# Side-chain edits in a minibinder against a halobacterial pyridoxamine 5'-phosphate oxidase family protein

The site on this halobacterial pyridoxamine 5'-phosphate oxidase family protein posed a mixed chemical problem. It offered exposed phenylalanine and leucine side chains, an open strand edge and many acidic residues, so a binder had to cover nonpolar surface while satisfying the polar groups around it.

Target sequence: MTQHEPVDLTAEERADRLGTGGVGVLSLDTGTHEPPHAVPVSYGFDPVEEVFYFRLAVGGGSTKGDVNHREAAFVVHEENGDDWWSVVAHGELVRTDEESVSTASLEGLDRVRIPFVDAFEAPPEEISFAFVRLEPHELTGRRSD

Starting binder, 63 residues: DEWKDFIKFFKRLVEEFEKLVENSDEPYEAELYGVFIDEKYEFRITLYYKDGKIKFHIKSRRR

A model of the two together, with the target as the first chain:
């Protein structure tokens, strides 16, 4: 009997699976003996630049600490019966509000769609949020054969 | 769609602030405030100039 091995996704296949946005899990090092902070988040994906965008709560409503310039892992996956795929990204997070914003710098956000999903940890009142960019230095995908 | 409408508004606000900064002799005192409202949320956006950069704050409130 032949054993099925996972197949690496090409860049085009990764972009097809990721679409322009969805939901995934963002994992951050806590800088302590505690487990890494892992949180489900909505994401946008720019297939032109291969960059992820997140809408993250900041300030008093955030439990992640300062995310700017932090190394992170981001995972998106889906399973349907015996078929599955996953994409894993590693890279540095950059808060776009900590960099100069311009019409040109917002073109990536124009190419994505970040779902406005309340389900994760939205407080009931006012929150501050930032758009956070992850430009992966490592981006890989796998799927079932 | 709600994201596209929000981004369109946000890009317009940034574009207007870029013009304000370009025409200002002393942009460090410049601010621009915008409000975007959809069915579920009110977004309050402040653009400001700091450390030679255009920066922003965004707050959201459920309606």
């Amino acid at each position: 009997m032949t054993q099925h091995e996972p197949v690496d996704l090409t860049a085009e296949e990764r972009a097809d699976r990721l679409g322009t946005g969805g939901v995934g899990v963002l994992s951050l090092d806590t800088g302590t003996h505690e487990p890494p902070h892992a949180v489900p988040v909505s994401y946008g994906f720019d297939p032109v630049e291969e960059v992820f965008y997140f809408r993250l709560a900041v300030g008093g409503g955030s439990t992640k600490g300062d995310v700017n310039h932090r190394e992170a892992a981001f995972v998106v996956h889906e399973e349907n019966g015996d078929d599955w795929w996953s994409v894993v990204a590693h890279g540095e997070l950059v808060r776009t509000d900590e960099e100069s914003v311009s019409t040109a710098s917002l073109e990536g956000l124009d190419r994505v769609r970040i779902p406005f999903v309340d389900a994760f940890e939205a407080p009931p009142e006012e929150i501050s949020f930032a758009f956070v960019r992850l430009e992966p230095h490592e981006l890989t995908g796998r799927r079932s054969d | 769609d709600e994201w596209k409408d929000f981004i369109k508004f946000f890009k317009r606000l940034v574009e207007e602030f870029e013009k304000l900064v370009e025409n200002s002799d002393e942009p460090y005192e410049a601010e621009l405030y915008g409000v975007f409202i959809d069915e579920k949320y009110e977004f309050r956006i402040t653009l400001y100039y700091k450390d030679g950069k255009i920066k922003f704050h965004i707050k959201s409130r459920r309606r």

All structures and outcomes below were computed, and none was confirmed by experiment.

In the starting model, the binder's first helix lay across the target from Val101 to Phe116, and its third strand paired with the backbone of target Val101, Ile127 and Phe129. Each design was compared with its parent, the best design up to that point. Edits always refer to the binder.

## I54T

I54T was predicted to be neutral and was not kept. In the third strand, threonine reproduced isoleucine's backbone hydrogen bonds to target Ser100 and Val101 and still rested against Val101. The position appeared to act largely through its main chain.

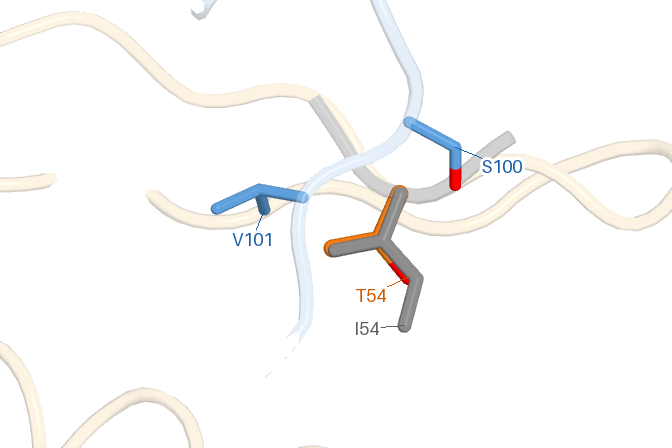
I54T beside target Ser100 and Val101, with the old side chain gray, the new one orange and target residues blue. Dashes in these pictures mark polar contacts in a single prediction; only those that persist from model to model count as bonds in the text.

## I58Q

Predicted affinity was essentially unchanged by I58Q, and the parent stayed. Like isoleucine, glutamine at this third-strand position paired with the backbone of target Phe129 and contacted Phe129 and Phe131. Its methylene groups probably supplied enough nonpolar surface.

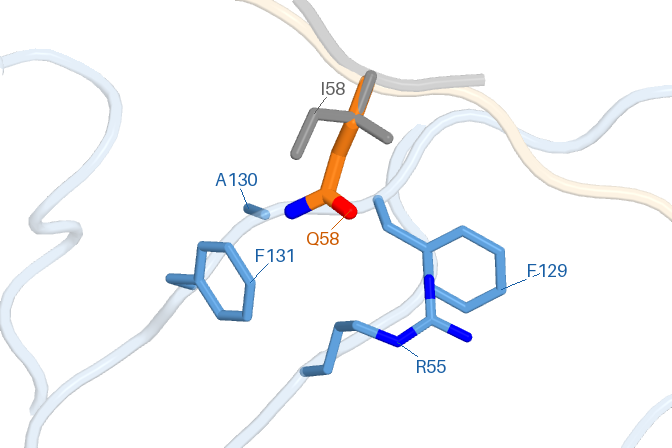
I58Q among target Arg55, Phe129, Ala130 and Phe131.

## V14Q

With V14Q, predicted affinity fell. Binder Val14, in the first helix, had nestled against target Val101, Ser102 and Leu106. The variant could not be placed reliably, so a poor fit of the longer, polar glutamine in this mostly nonpolar patch remained an inference.

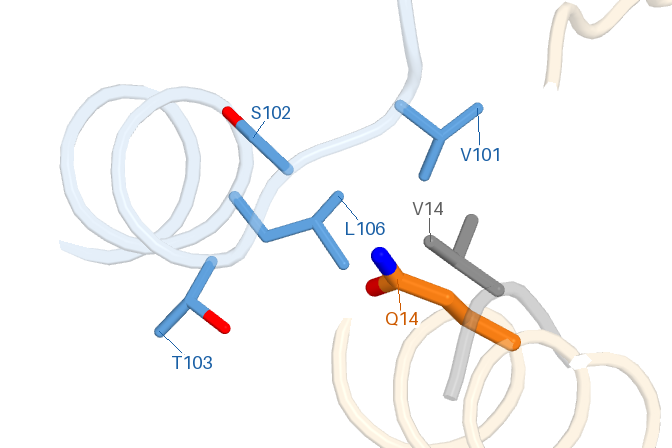
V14Q near target Val101, Ser102, Thr103 and Leu106.

## F56Y

Predicted affinity rose sharply with F56Y, which became the parent. Binder Phe56, in the third strand, had lain against target Thr96, Asp97 and Val101. Tyrosine kept these contacts, reached Ala130, and hydrogen-bonded to Thr96 and the backbone of Phe131. The added hydroxyl probably satisfied polar groups at the end of a space that the ring already fitted.

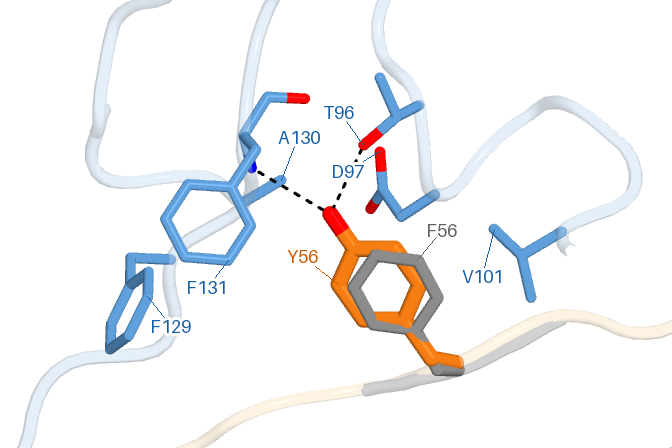
F56Y with target Thr96, Asp97, Val101, Ala130 and Phe131.

## Y56P

Y56P was predicted to be deleterious. Proline still touched target Asp97 and Val101 but lost both tyrosine hydrogen bonds and the packing against Thr96 and Ala130. New contacts elsewhere, including a salt bridge from binder Lys53 to target Glu99, evidently did not compensate.

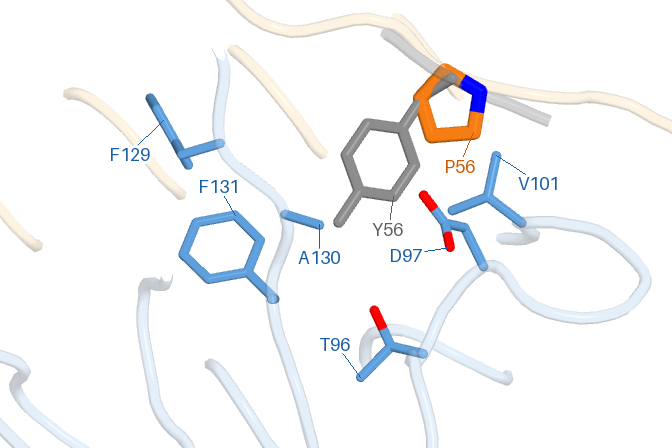
Y56P with target Thr96, Asp97, Val101, Ala130 and Phe131.

## E29L/F43Y/S60Q

The combination E29L/F43Y/S60Q was predicted to be beneficial, and all three edits were carried forward. In the third strand, Gln60 kept serine's backbone pairing with target Ile127 and its contact with Phe129, while adding a hydrogen bond to target Arg55 and packing against Ile127. Binder Tyr43, in the second strand, stayed on target Phe129 but lost Phe116 in this model. Loop position 29 made no lasting target contact before or after. Glutamine's longer reach was a plausible cause, but no edit was tested alone.

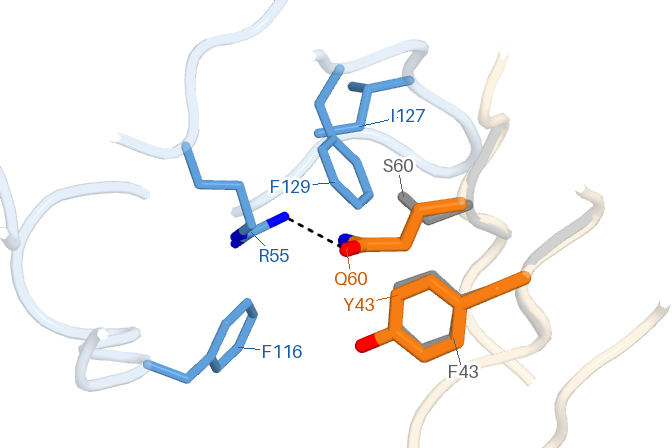
S60Q and F43Y with target Arg55, Phe116, Ile127 and Phe129.

## Y41N/Y56P/I58F

Predicted affinity fell steeply with Y41N/Y56P/I58F. Binder Pro56 again gave up the hydrogen bonds to target Thr96 and Phe131. In the second strand, Asn41 lost tyrosine's glancing contact with target Asp118 and Pro123, while binder Phe58 kept the pairing with target Phe129 and also reached Phe131. Proline, already unfavorable alone, probably contributed, but the shares of the other edits were unresolved.

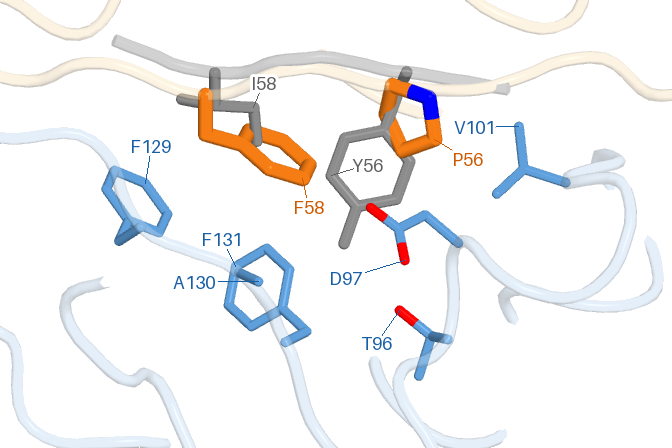
Y56P and I58F with target Thr96, Val101, Phe129 and Phe131.

## F10E/Y41Q/I54V

F10E/Y41Q/I54V was predicted to be strongly deleterious and gave no dependable model of the complex. Binder Phe10, in the first helix, had covered target Leu106 and Phe131, where a carboxylate would be costly to bury. Binder Tyr41 had only grazed the target, and position 54 had tolerated threonine. Suspicion therefore fell on F10E, although it was not isolated.

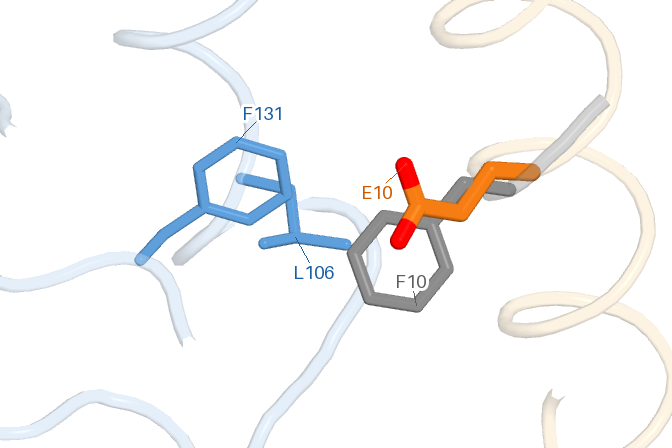
F10E, laid onto the parent's pose, beside target Leu106 and Phe131.

## H57I

Predicted affinity fell with H57I. Binder His57, in the third strand, had hydrogen-bonded to target Ser128, whereas isoleucine merely brushed it. Isoleucine generally suits strands, so the loss of the polar contact was the likelier explanation.

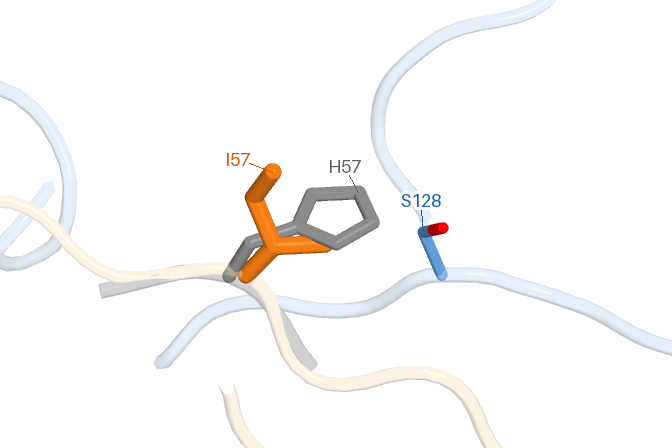
H57I beside target Ser128.

## I58W/K59L/R61Y

A large fall in predicted affinity followed I58W/K59L/R61Y. Binder Trp58 contacted target Leu109 and Phe131 but no longer paired with Phe129. Leu59 lost lysine's salt bridge to target Glu126, and Tyr61 lay on target Ser128, whereas arginine had skimmed Glu125 and Glu126. The backbone bond from binder Gln60 to target Ile127 also disappeared, suggesting that the edits together had pulled the paired strands apart.

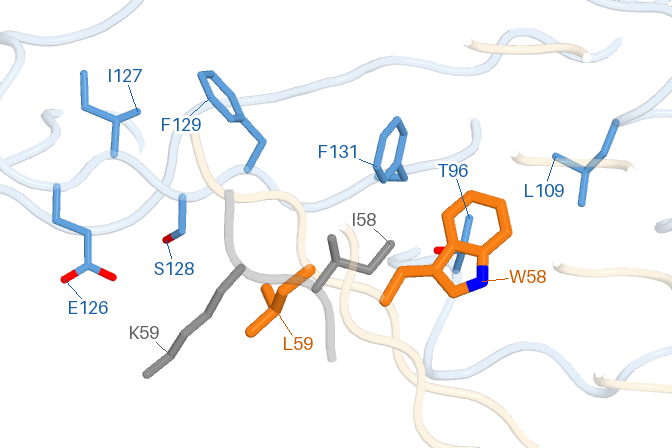
I58W and K59L with target Leu109, Glu126, Ile127, Phe129 and Phe131.

## I58E

I58E was predicted to be deleterious. Glutamate kept the pairing and packing with target Phe129 and even formed a salt bridge with target Arg55, but binder Tyr43, Ile54 and Tyr56 each lost a contact. Since the similarly shaped glutamine had been tolerated in an earlier parent, the charge was the probable problem: removing water from it beside aromatic rings may have cost more than the salt bridge returned.

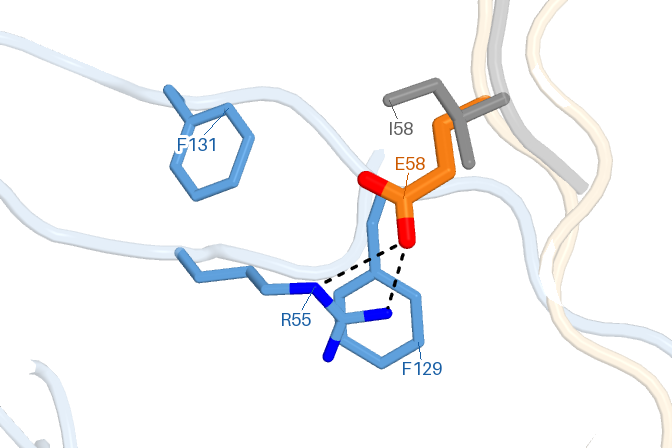
I58E with target Arg55, Phe129 and Phe131.

## W3M

With W3M, predicted affinity fell. Binder Trp3, near the start of the first helix, had hydrogen-bonded to the backbone of target Val112 and lain against Arg113, Ile114 and Phe131. Methionine contacted target Arg55 instead. A flexible chain with neither a ring nor a hydrogen-bond donor seemed unable to hold this target loop.

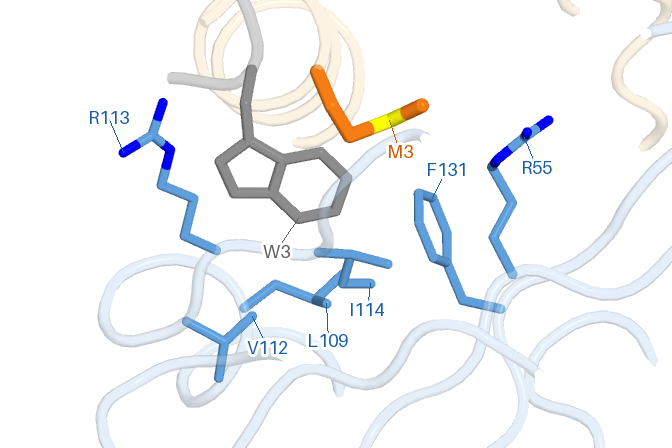
W3M with target Arg55, Val112, Arg113, Ile114 and Phe131.

## F6A

F6A was predicted to be strongly deleterious, and no reliable binding arrangement emerged. In the parent, Phe6 of the first helix had contacted only target Phe131. That contact alone hardly explained so large an effect; the ring may also have braced the helix against the binder's own sheet.

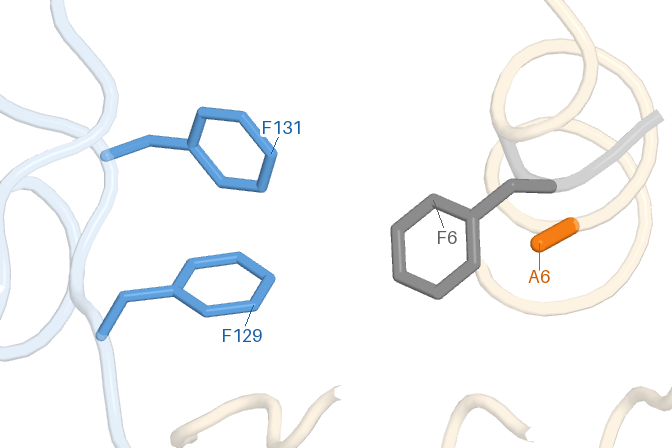
F6A beside target Phe129 and Phe131.

## Y56W

Predicted affinity fell sharply with Y56W, and the binder's placement became uncertain. Tyrosine had bridged target Thr96 and the Phe131 backbone. The bulkier indole cannot put a polar group in the same place and probably did not fit the space beside target Val101 and Ala130.

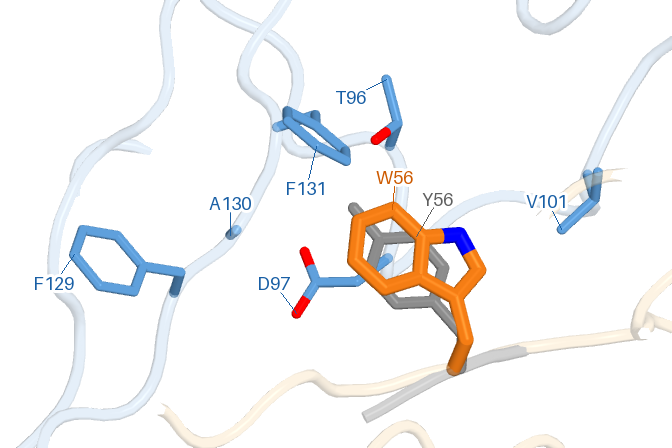
Y56W with target Thr96, Asp97, Val101, Ala130 and Phe131.

## W3Y

Predicted affinity rose with W3Y, and this design became the parent. Tyrosine hydrogen-bonded to the backbone of target Leu109, where tryptophan had used Val112. It left target Phe131 but lay along Val112, Arg113 and Ile114, and binder Ile7 gained contact with target Asp110. The smaller ring, still carrying a donor, may have let the helix settle more snugly.

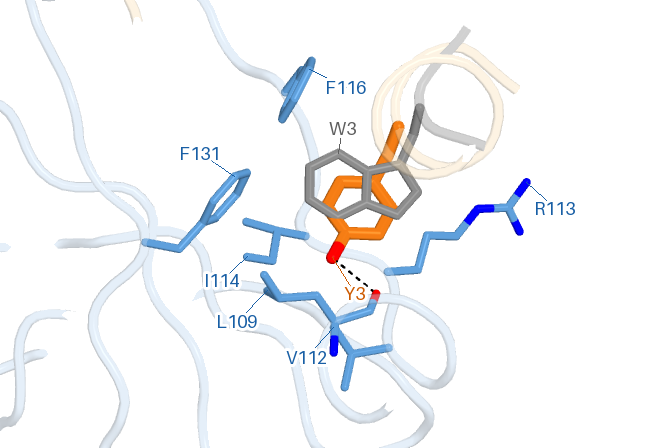
W3Y with target Leu109, Val112, Arg113 and Ile114.

## Y3S

Y3S was predicted to be strongly deleterious. Serine touched target Phe116 but lost the bond to Leu109 and the packing along Val112 to Ile114. Binder Lys4 and Ile7 also lost contacts with target Asp110. A hydroxyl apparently helped here only with a ring to position it and cover the loop.

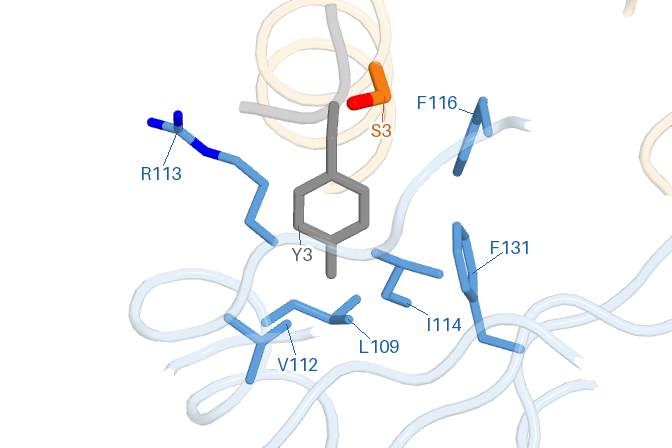
Y3S with target Leu109, Val112, Arg113, Ile114 and Phe116.

## Y3D/F6M/K59V

Under Y3D/F6M/K59V, predicted affinity fell far below the parent's. Binder Asp3 traded tyrosine's loop contacts for a salt bridge with target Arg55. Met6 only grazed target Arg55, Phe129 and Phe131, while Val59 rested on target Glu126, which lysine had touched lightly in this parent. The loss of two aromatic rings was consistent with the earlier single edits at positions 3 and 6, although the effects could not be separated.

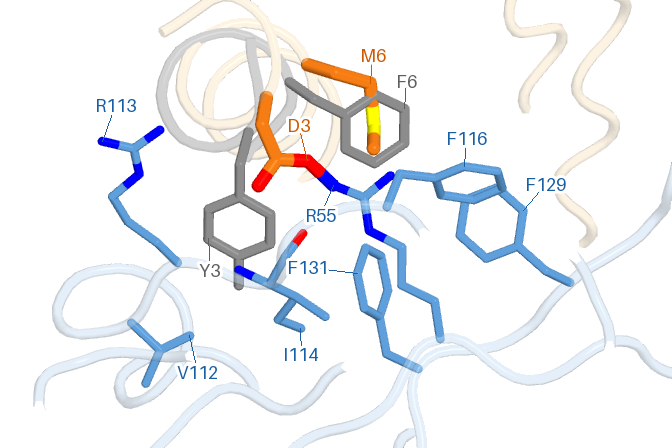
Y3D and F6M with target Arg55, Val112, Arg113, Ile114, Phe129 and Phe131.

## K59E

The charge reversal K59E was predicted to be neutral and was not kept. Lysine had made only marginal contact with target Glu126, Ile127 and Ser128, and glutamate stayed similarly close to the last two. The salt bridge to Glu126 seen in an earlier parent was therefore probably dispensable.

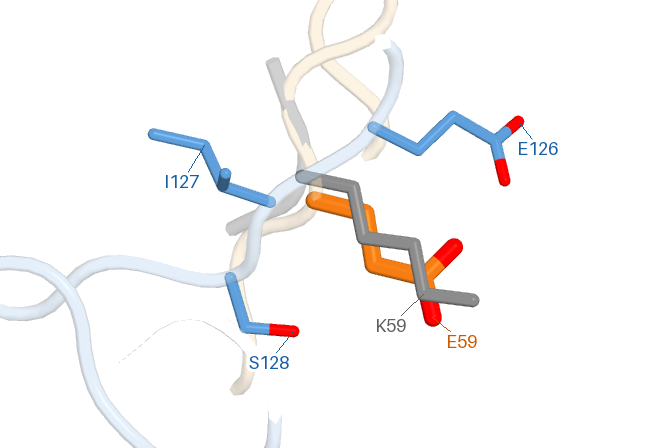
K59E near target Glu126, Ile127 and Ser128.

## I54H

I54H left predicted affinity about where it was, and the parent was retained. Histidine preserved the backbone hydrogen bonds to target Ser100 and Val101 and the packing against Val101. As with threonine, the main chain seemed to matter more than the side chain.

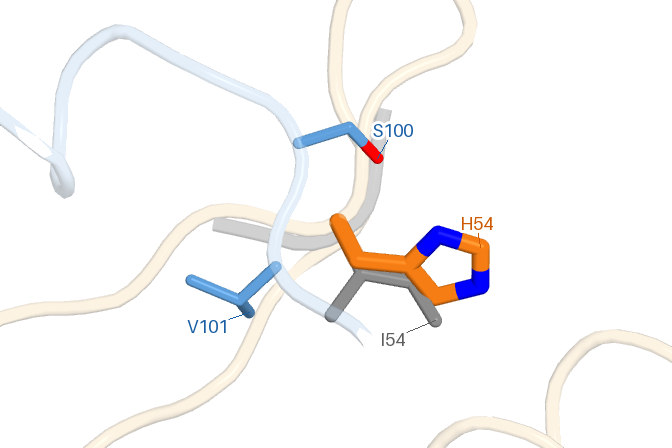
I54H beside target Ser100 and Val101.

## The final design and what the target favored

The best design carried W3Y/E29L/F43Y/F56Y/S60Q. Its predicted affinity was far above that of the start, and its interface was modelled with confidence.

Final binder: DEYKDFIKFFKRLVEEFEKLVENSDEPYLAELYGVFIDEKYEYRITLYYKDGKIKYHIKQRRR

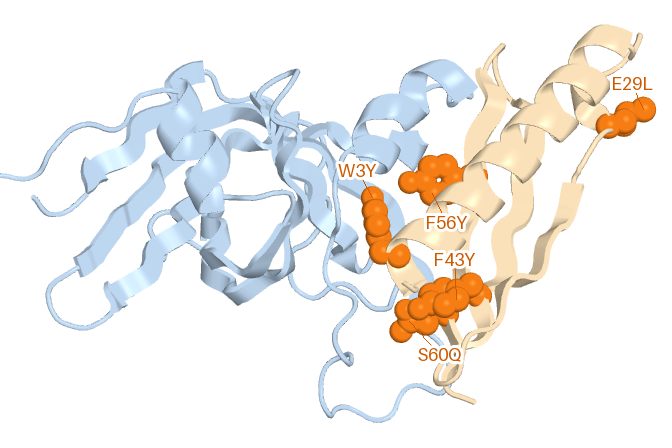
The final complex, with the target pale blue, the binder pale orange and the side chains that differ from the start as orange spheres.

On the binder's first helix, the predictions favored an aromatic ring with a hydrogen-bond donor at position 3, facing target Leu109 and Val112 to Ile114. Tyrosine did better there than tryptophan, while methionine and serine did poorly. They also favored keeping binder Phe6 against target Phe131, a small nonpolar residue at position 14 against target Val101 and Leu106 and, less certainly, binder Phe10 over target Leu106 and Phe131.

On the third strand, the clearest preference was tyrosine at position 56, linking target Thr96 to the Phe131 backbone. The predictions further favored a hydrogen-bonding side chain at 57, an uncharged one at 58, and intact backbone pairing at 54, 58 and 60. Gln60 was supported only together with Leu29 and Tyr43, and positions 54 and 59 tolerated the single edits tried.

The predictions disfavored stripping rings from the helix, putting proline or tryptophan at 56, and placing charge against the target's phenylalanines. Neither design that gained a salt bridge to target Arg55 improved in predicted affinity. The target appeared to reward polar groups most when they were added to a ring that already packed well.